# Mutating a helical minibinder against rotifer dystrophin

The binder covers a mostly helical surface of dystrophin from Rotaria magnacalcarata, in what may be a single domain of the protein. Two helices of the 66-residue minibinder lie across a strip of leucines and other nonpolar side chains, bordered by charged residues and a short loop. All structures and binding effects here are computed, and only experiments could confirm them.

Target sequence: MGEIVHEHNQLREALGSQDNVHPLVSRIEDWKKASIQNINNAAKQARTDLQAFLDSTKHRLVDSLGSIADQLKLSQTAPVYTENELDEWMKQLAELRQMFEKPQNIEIVEDESRNSSVRMIKVTEKSNSRSYPTINQKTLQPRPSTAVVSTGT

Starting binder: NSIEIIIKELIVLIELLREMVKGASPSSRRKILKIERLVIELIKALRKELRKEKAREARRRRSSSN

Co-folded model of the target and the binder:
Amino acid sequence: MGEIVHEHNQLREALGSQDNVHPLVSRIEDWKKASIQNINNAAKQARTDLQAFLDSTKHRLVDSLGSIADQLKLSQTAPVYTENELDEWMKQLAELRQMFEKPQNIEIVEDESRNSSVRMIKVTEKSNSRSYPTINQKTLQPRPSTAVVSTGT
Amino acid sequence: NSIEIIIKELIVLIELLREMVKGASPSSRRKILKIERLVIELIKALRKELRKEKAREARRRRSSSN
């Protein structure tokens, strides 16, 4: 009987089940699922943050436009307007129109509070090695360029 | 809602700008007409935004009643 038969049975059990997930394969799949979940959650949060910024920007633009409208109404009931006041109002309205069509100062940056969003894994033999994963320091997150996001339309 | 209120105020402002043109010098007239065009463009943008908000509300109501 000996250990050779015992090892043989263990190998046969591990290899004989084609429909069953080997424990190590299950560990790989769990890592994959967790990593995908982390990426999905980060993207969902980024979309939520973007929407909140766009909504806040619209509220500020609407408030600014109301203030300018009030200034122009007061100019109708007060002393005669000047050419310089007309120039300033044209400038302010043109700037608001531009901001309303193309919001600015939005970019995607890496979140420094999390140094790596995904840890890479590898398979190794257990012989005389301490199974200490060599942390894959290669983070495959390219730095995004400045993104322009339109809120109009 | 605040967008609807601002649109109504801007429509009144257009009427005021048209009265200002009647007494304006040639230089002021040109500037007042430019201001009017900018206000018209802003009203169009606000109406578009208002339609988008109403569409979002309609979708949200359908989702809630499912």

Each trial applies two mutations to the current lead, the best binder so far, and is compared with it. Mutated residues always belong to the binder.

## Trial 1: glutamate in place of Leu16, arginine in place of Leu42

Computed binding goes down sharply, and the variant has no reliable pose. In the starting binder, Leu16 on the first helix rests against target Lys73 and Gln76, while Leu42 on the second meets target Leu65 and Arg97. Arginine at 42 would bring a positive charge among nonpolar residues and close to another arginine, a plausible cost, though Glu16 may share the blame.

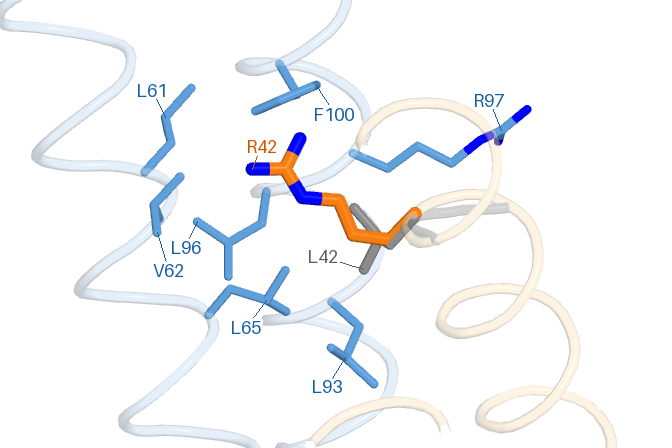
Arginine in place of Leu42, laid onto the earlier pose near target Leu65, Arg97 and Phe100, with the old side chain gray, the new one orange and target residues blue. In every panel, a dashed line is a polar contact in that particular model; some don't hold up in repeat predictions, and the text doesn't count them.

## Trial 2: leucine in place of Ile3, phenylalanine in place of Leu42

The modelled interface holds about level, so the starting binder remains the current lead. Position 3 only grazes target Val62 with either side chain. Phe42 keeps the leucine's partners and also reaches target Leu96 and Phe100, but the wider contact brings no clear gain in this pairing.

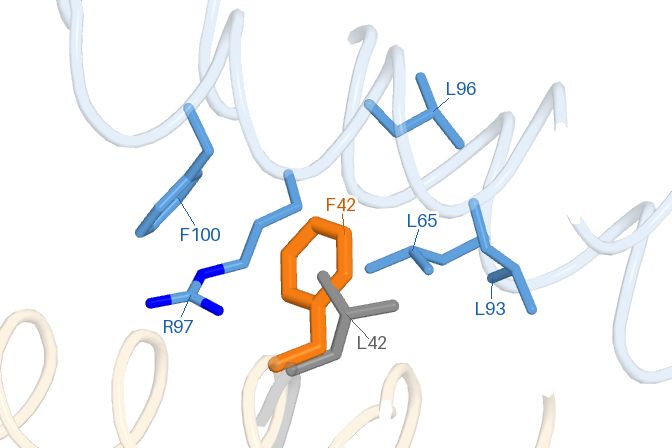
Phenylalanine in place of Leu42, with target Leu65, Leu96, Arg97 and Phe100.

## Trial 3: valine in place of Ser2, isoleucine in place of Glu49

The modelled interface deteriorates badly, leaving no dependable placement for the binder. Ser2 hardly meets the target, whereas Glu49 lies against target Phe100 and forms a salt bridge with target Lys58. Isoleucine cannot make that charge pair, which may explain the loss, although the mutations are not tested separately.

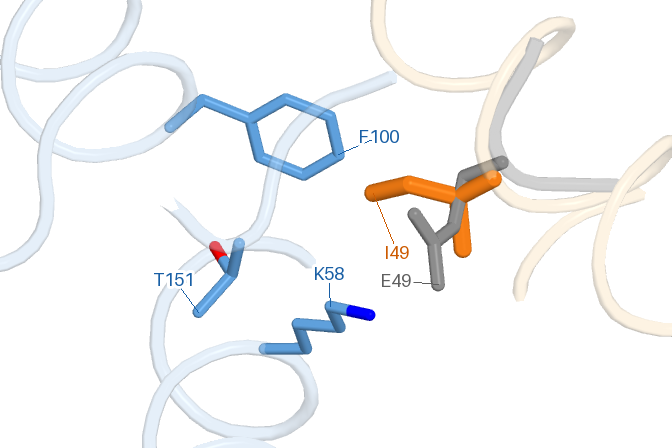
Isoleucine in place of Glu49, laid onto the earlier pose near target Lys58 and Phe100.

## Trial 4: histidine in place of Glu9, phenylalanine in place of Leu42

Computed binding goes up, and both mutations enter the current lead. Glu9, on the first helix, sits near the like charge of target Asp70; histidine removes that negative charge and settles against target Leu65. Phe42 trades Leu65 for target Leu96 and Phe100 while keeping Arg97. Since Phe42 brought no clear gain in trial 2, relief of repulsion at position 9 is a likely contributor, perhaps together with the new ring.

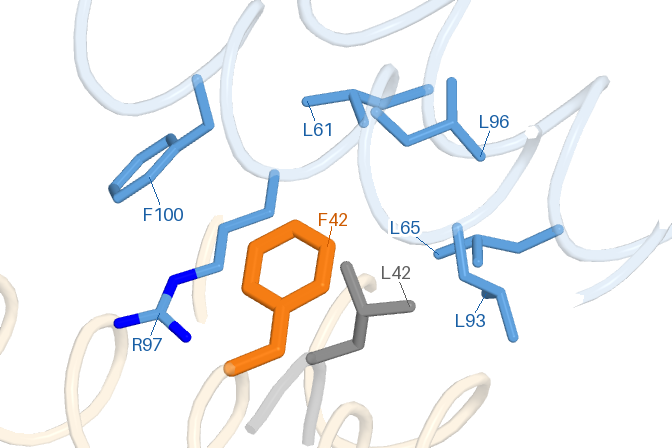
Phenylalanine in place of Leu42, with target Leu96, Arg97 and Phe100.

## Trial 5: alanine in place of Leu10, aspartate in place of Ile32

This pair sends computed binding steeply down, with no trustworthy pose. In the current lead, Leu10 touches target Leu65, and Ile32 on the second helix fits against target Tyr81 and Leu86. Alanine removes most of one nonpolar side chain and aspartate puts a charge on the other site, so either could be responsible.

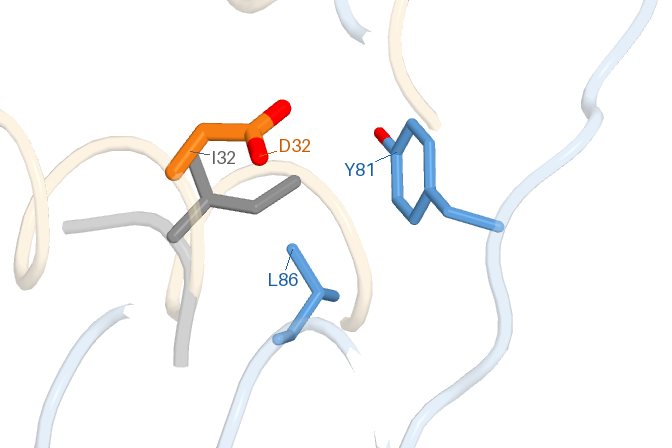
Aspartate in place of Ile32, with target Tyr81 and Leu86.

## Trial 6: isoleucine in place of His9, valine in place of Leu38

The modelled interface deteriorates, and the variant is set aside. Ile9 keeps target Leu65 and adds Val62. On the second helix, Val38 keeps target Leu93 but exchanges Ala94 for Met90. Valine favors helices less than leucine does, but the contacts themselves do not explain the decline.

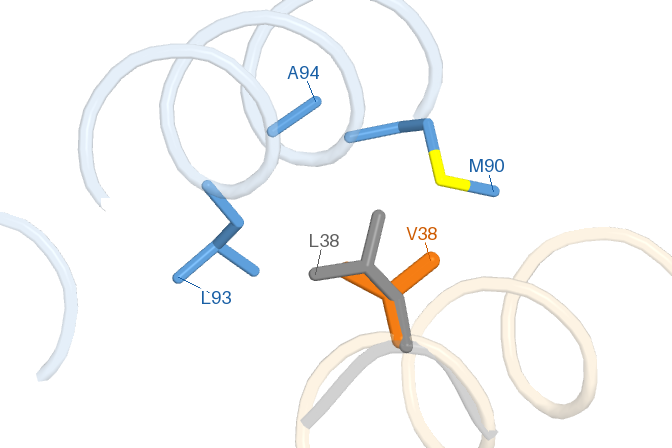
Valine in place of Leu38, with target Met90, Leu93 and Ala94.

## Trial 7: valine in place of Leu16, arginine in place of Ile32

Computed binding goes down a long way. In the current lead, Leu16 contacts target Ala69, Leu72 and Lys73, and its backbone hydrogen-bonds to target Gln76; valine retains only Leu72. Arg32 keeps target Leu86 but loses Tyr81. Both charged replacements of Ile32 have accompanied large losses, suggesting a preference for a nonpolar side chain, though each came with another mutation.

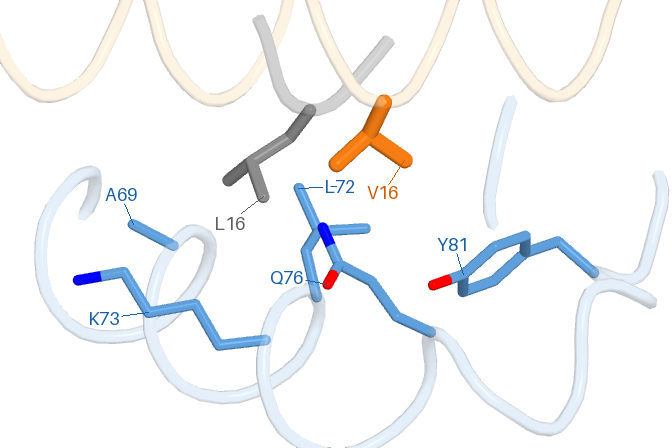
Valine in place of Leu16, with target Ala69, Leu72, Lys73 and Gln76.

## Trial 8: tyrosine in place of Leu16, leucine in place of Phe42

Here the modelled interface deteriorates. Tyr16 lies against target Leu72, Lys73 and Gln76 but lacks the hydrogen bond. The restored Leu42 only brushes target Leu61, Arg97 and Phe100, and binder His9 loses target Leu65. Looser packing at 42 and the missing bond could both matter.

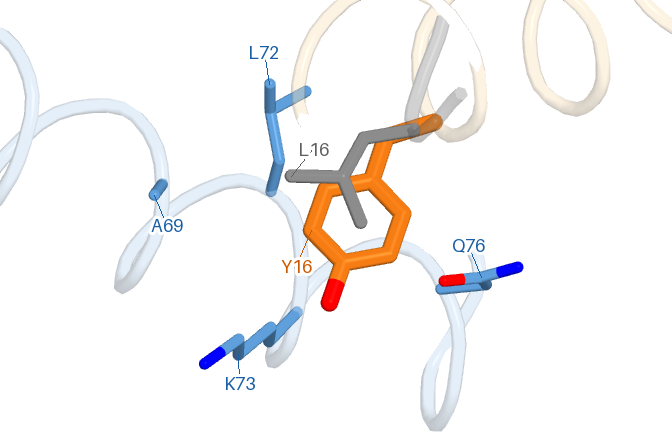
Tyrosine in place of Leu16, with target Leu72, Lys73 and Gln76.

## Trial 9: phenylalanine in place of Leu13, histidine in place of Lys31

Computed binding goes down severely, and no credible pose emerges. Leu13, midway along the first helix, sits against target Ile68 and Ala69, where a ring may be too bulky. Lys31 lies along target Leu86 and forms salt bridges with target Glu83 and Asp87. The shorter, mostly neutral histidine would probably give up both bridges.

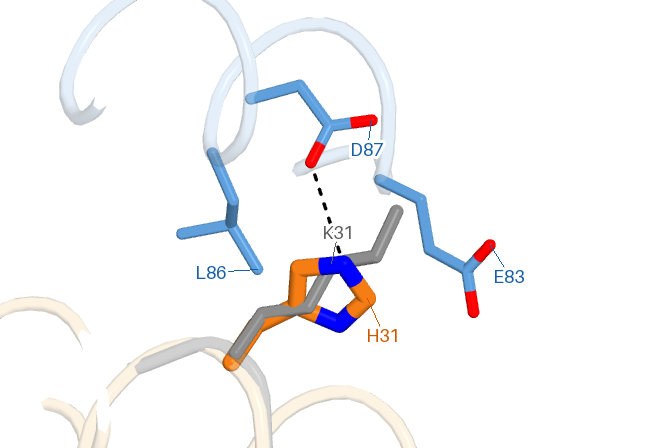
Histidine in place of Lys31, with target Glu83, Leu86 and Asp87.

## Trial 10: glycine in place of Ser27, lysine in place of Ser28

The modelled interface improves, making this variant the current lead. The two serines, near the start of the second helix, give up their hydrogen bonds to target Glu83. Gly27 makes little contact, but Lys28 stretches along target Tyr81, Thr82, Glu83 and Leu86 and hydrogen-bonds to the Tyr81 backbone. A long, positive side chain plausibly suits this acidic edge, though glycine's share is unknown.

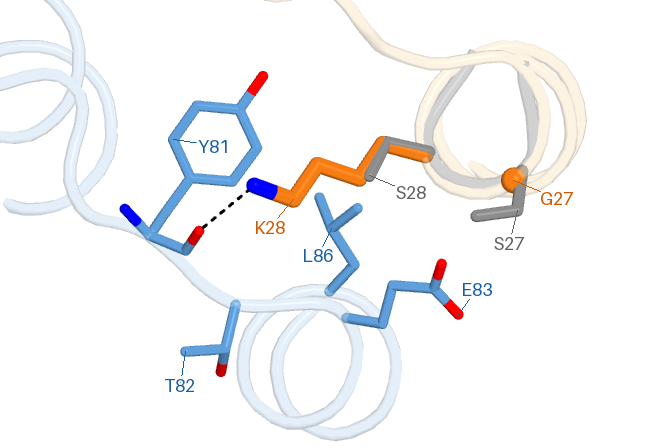
Lysine in place of Ser28 and glycine in place of Ser27, with target Tyr81, Thr82, Glu83 and Leu86.

## Trial 11: serine in place of Leu13, tryptophan in place of Phe42

Computed binding is essentially unchanged, and neither mutation is kept. Ser13 loses the leucine's packing and just skims target Ala69 and Leu72. Trp42 retains target Leu96 and Arg97 and exchanges Phe100 for Leu61 and Leu65. The site appears to have room for a larger ring, although opposing effects could be cancelling.

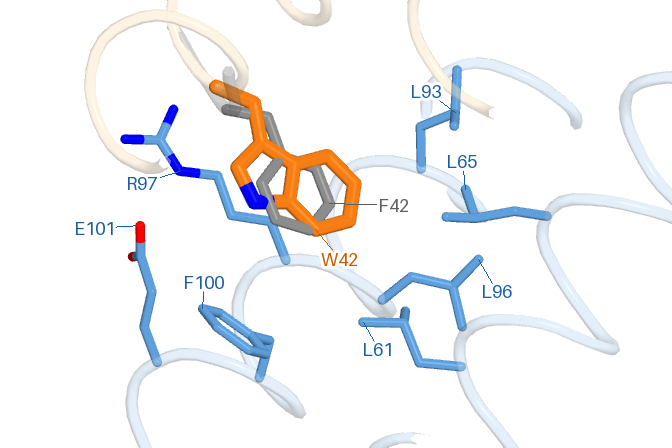
Tryptophan in place of Phe42, with target Leu61, Leu65, Leu96 and Arg97.

## Trial 12: asparagine in place of Leu13, tyrosine in place of Phe42

The modelled interface deteriorates markedly. Asn13 leaves target Ile68 and Ala69 for Leu72. Tyr42 hydrogen-bonds to the backbone of target Leu93 and Arg97 but loses Phe100. Along the first helix, His9 loses target Leu65 and Leu16 its bond to target Gln76. The new hydrogen bonds may not repay the cost of burying polar groups.

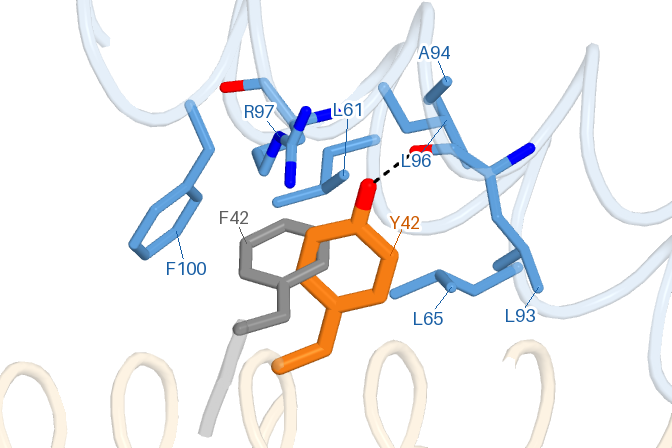
Tyrosine in place of Phe42, with target Leu65, Leu93, Leu96 and Arg97.

## Trial 13: asparagine in place of Ser2, serine in place of Leu16

There is no clear change in computed binding, so the current lead stays. Position 2 touches target Lys58 either way. Ser16 gives up target Ala69 and Lys73 but keeps Leu72 and hydrogen-bonds to Gln76. That bond may offset the lost packing, as the valine variant had no such bond.

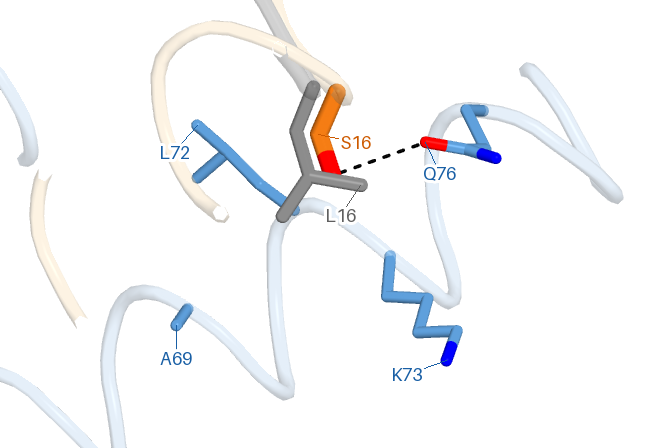
Serine in place of Leu16, with target Ala69, Leu72, Lys73 and Gln76.

## Trial 14: asparagine in place of Ser2, alanine in place of Ile6

The modelled interface stays much the same, and the pair is dropped. Asn2 adds target Val62 to its Lys58 contact, while Ala6 still reaches target Leu61. This end of the first helix seems to tolerate a smaller side chain.

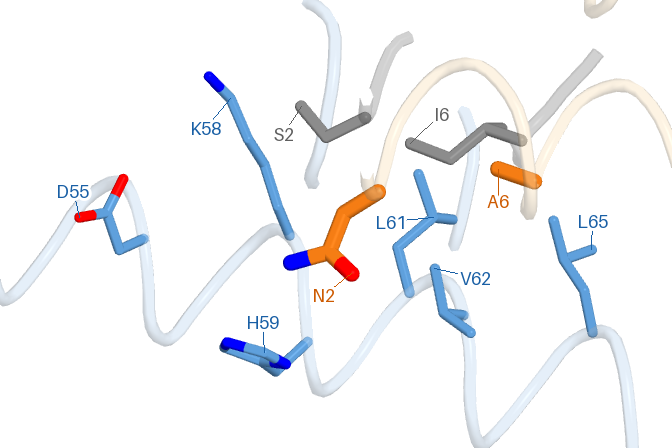
Alanine in place of Ile6 and asparagine in place of Ser2, with target Lys58, Leu61 and Val62.

## Trial 15: alanine in place of Ile35, isoleucine in place of Leu38

Computed binding holds steady, leaving the current lead in place. Ala35 keeps target Met90 but loses Leu86, and Ile38 swaps target Ala94 for Met90 while holding Leu93. New contacts from binder Lys31 to target Met90 and binder Val39 to target Leu93 may compensate.

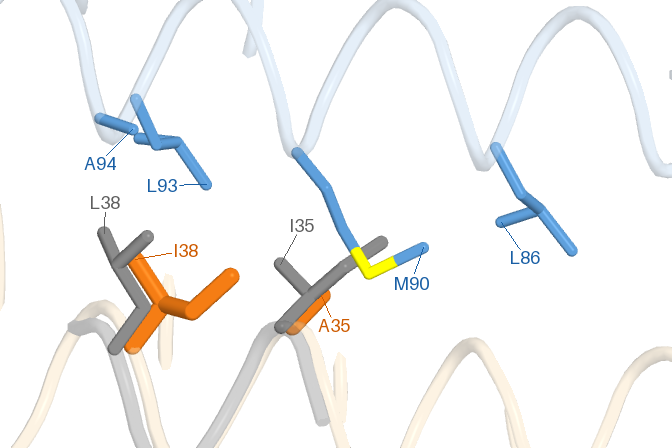
Isoleucine in place of Leu38 and alanine in place of Ile35, with target Leu86, Met90, Leu93 and Ala94.

## Trial 16: aspartate in place of Ile5, glutamate in place of Leu38

The modelled interface neither improves nor deteriorates appreciably, and neither mutation carries forward. Position 5 remains on the fringe of target Val62. Glu38 lays its carbon chain against target Met90 and Leu93 and forms a salt bridge with target Arg97, which probably makes its charge acceptable here.

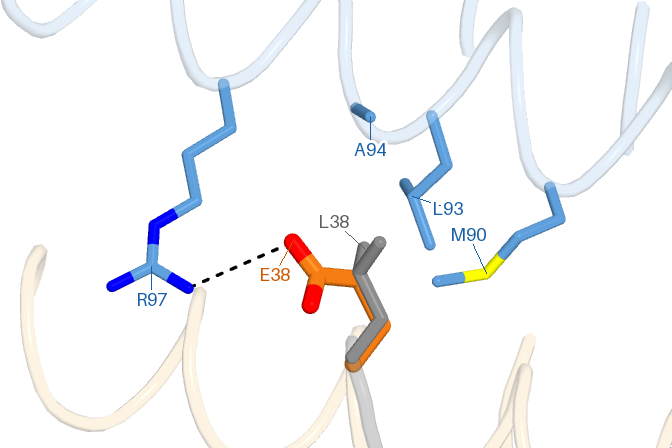
Glutamate in place of Leu38, with target Met90, Leu93 and Arg97.

## Trial 17: serine in place of Leu13, serine in place of Leu16

Computed binding goes up, and both serines join the current lead. Ser13 only lightly touches target Ile68, Ala69 and Leu72, while Ser16 holds Leu72 and hydrogen-bonds to Gln76. Binder Ile6 gains target Val62 and Leu65, His9 gains target Gly66, and Leu10 loses Leu65. Two small residues may let the first helix seat better. However, those same contacts appeared in trial 13 without benefit, so they do not fully explain the gain.

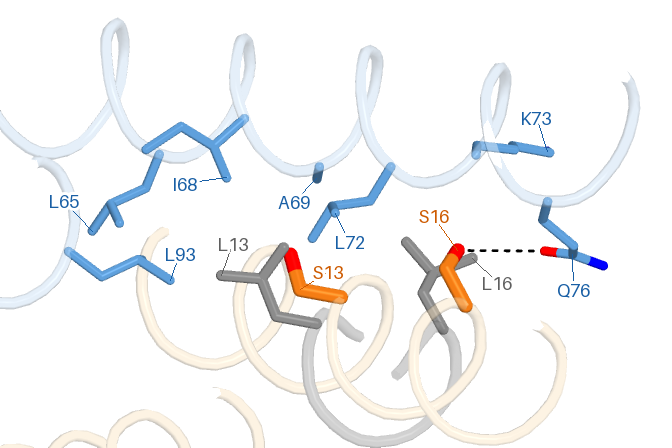
Serines in place of Leu13 and Leu16, with target Ile68, Ala69, Leu72 and Gln76.

## The resulting binder

The best design comes from trial 17 and carries His9, Ser13, Ser16, Gly27, Lys28 and Phe42. Its computed binding is far above that of the starting binder, and its interface is predicted with confidence.

Final binder: NSIEIIIKHLIVSIESLREMVKGASPGKRRKILKIERLVIEFIKALRKELRKEKAREARRRRSSSN

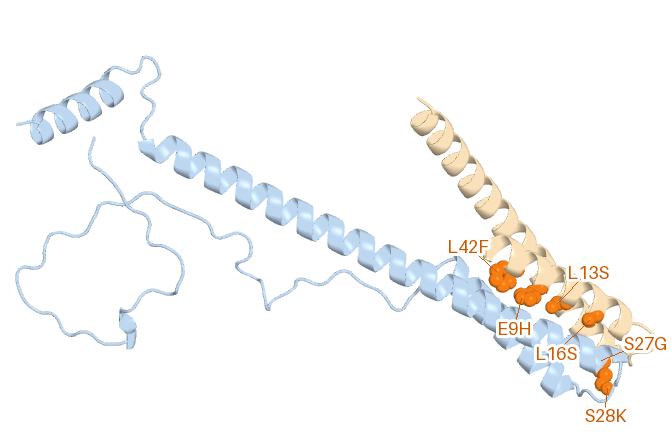
The final complex, with the target pale blue, the binder pale orange and side chains that differ from the start as orange spheres.

## What this target wants

The predictions favor nonpolar anchors on the binder's second helix: phenylalanine at 42 against target Leu65, Leu96, Arg97 and Phe100, and isoleucine at 32 against target Tyr81 and Leu86. They also favor lysines at 28 and 31 beside the target's acidic Glu83 and Asp87. Glutamate at 49 looks worth retaining, although binder Glu53 supplies the final salt bridge to target Lys58.

On the first helix, the predictions favor histidine at 9, avoiding a negative charge near target Asp70, and serines together at 13 and 16, the latter bonded to target Gln76. Binder Met20 remains spread across target Leu72, Ser75, Gln76 and Tyr81, but is untested. Positions 3, 5, 6, 35 and 38 tolerate some substitutions.

The modelled losses argue against charge at 32, arginine or tyrosine at 42, histidine at 31, phenylalanine or asparagine at 13, and glutamate, valine or tyrosine at 16. Because every mutation came with a partner, these preferences remain inferences.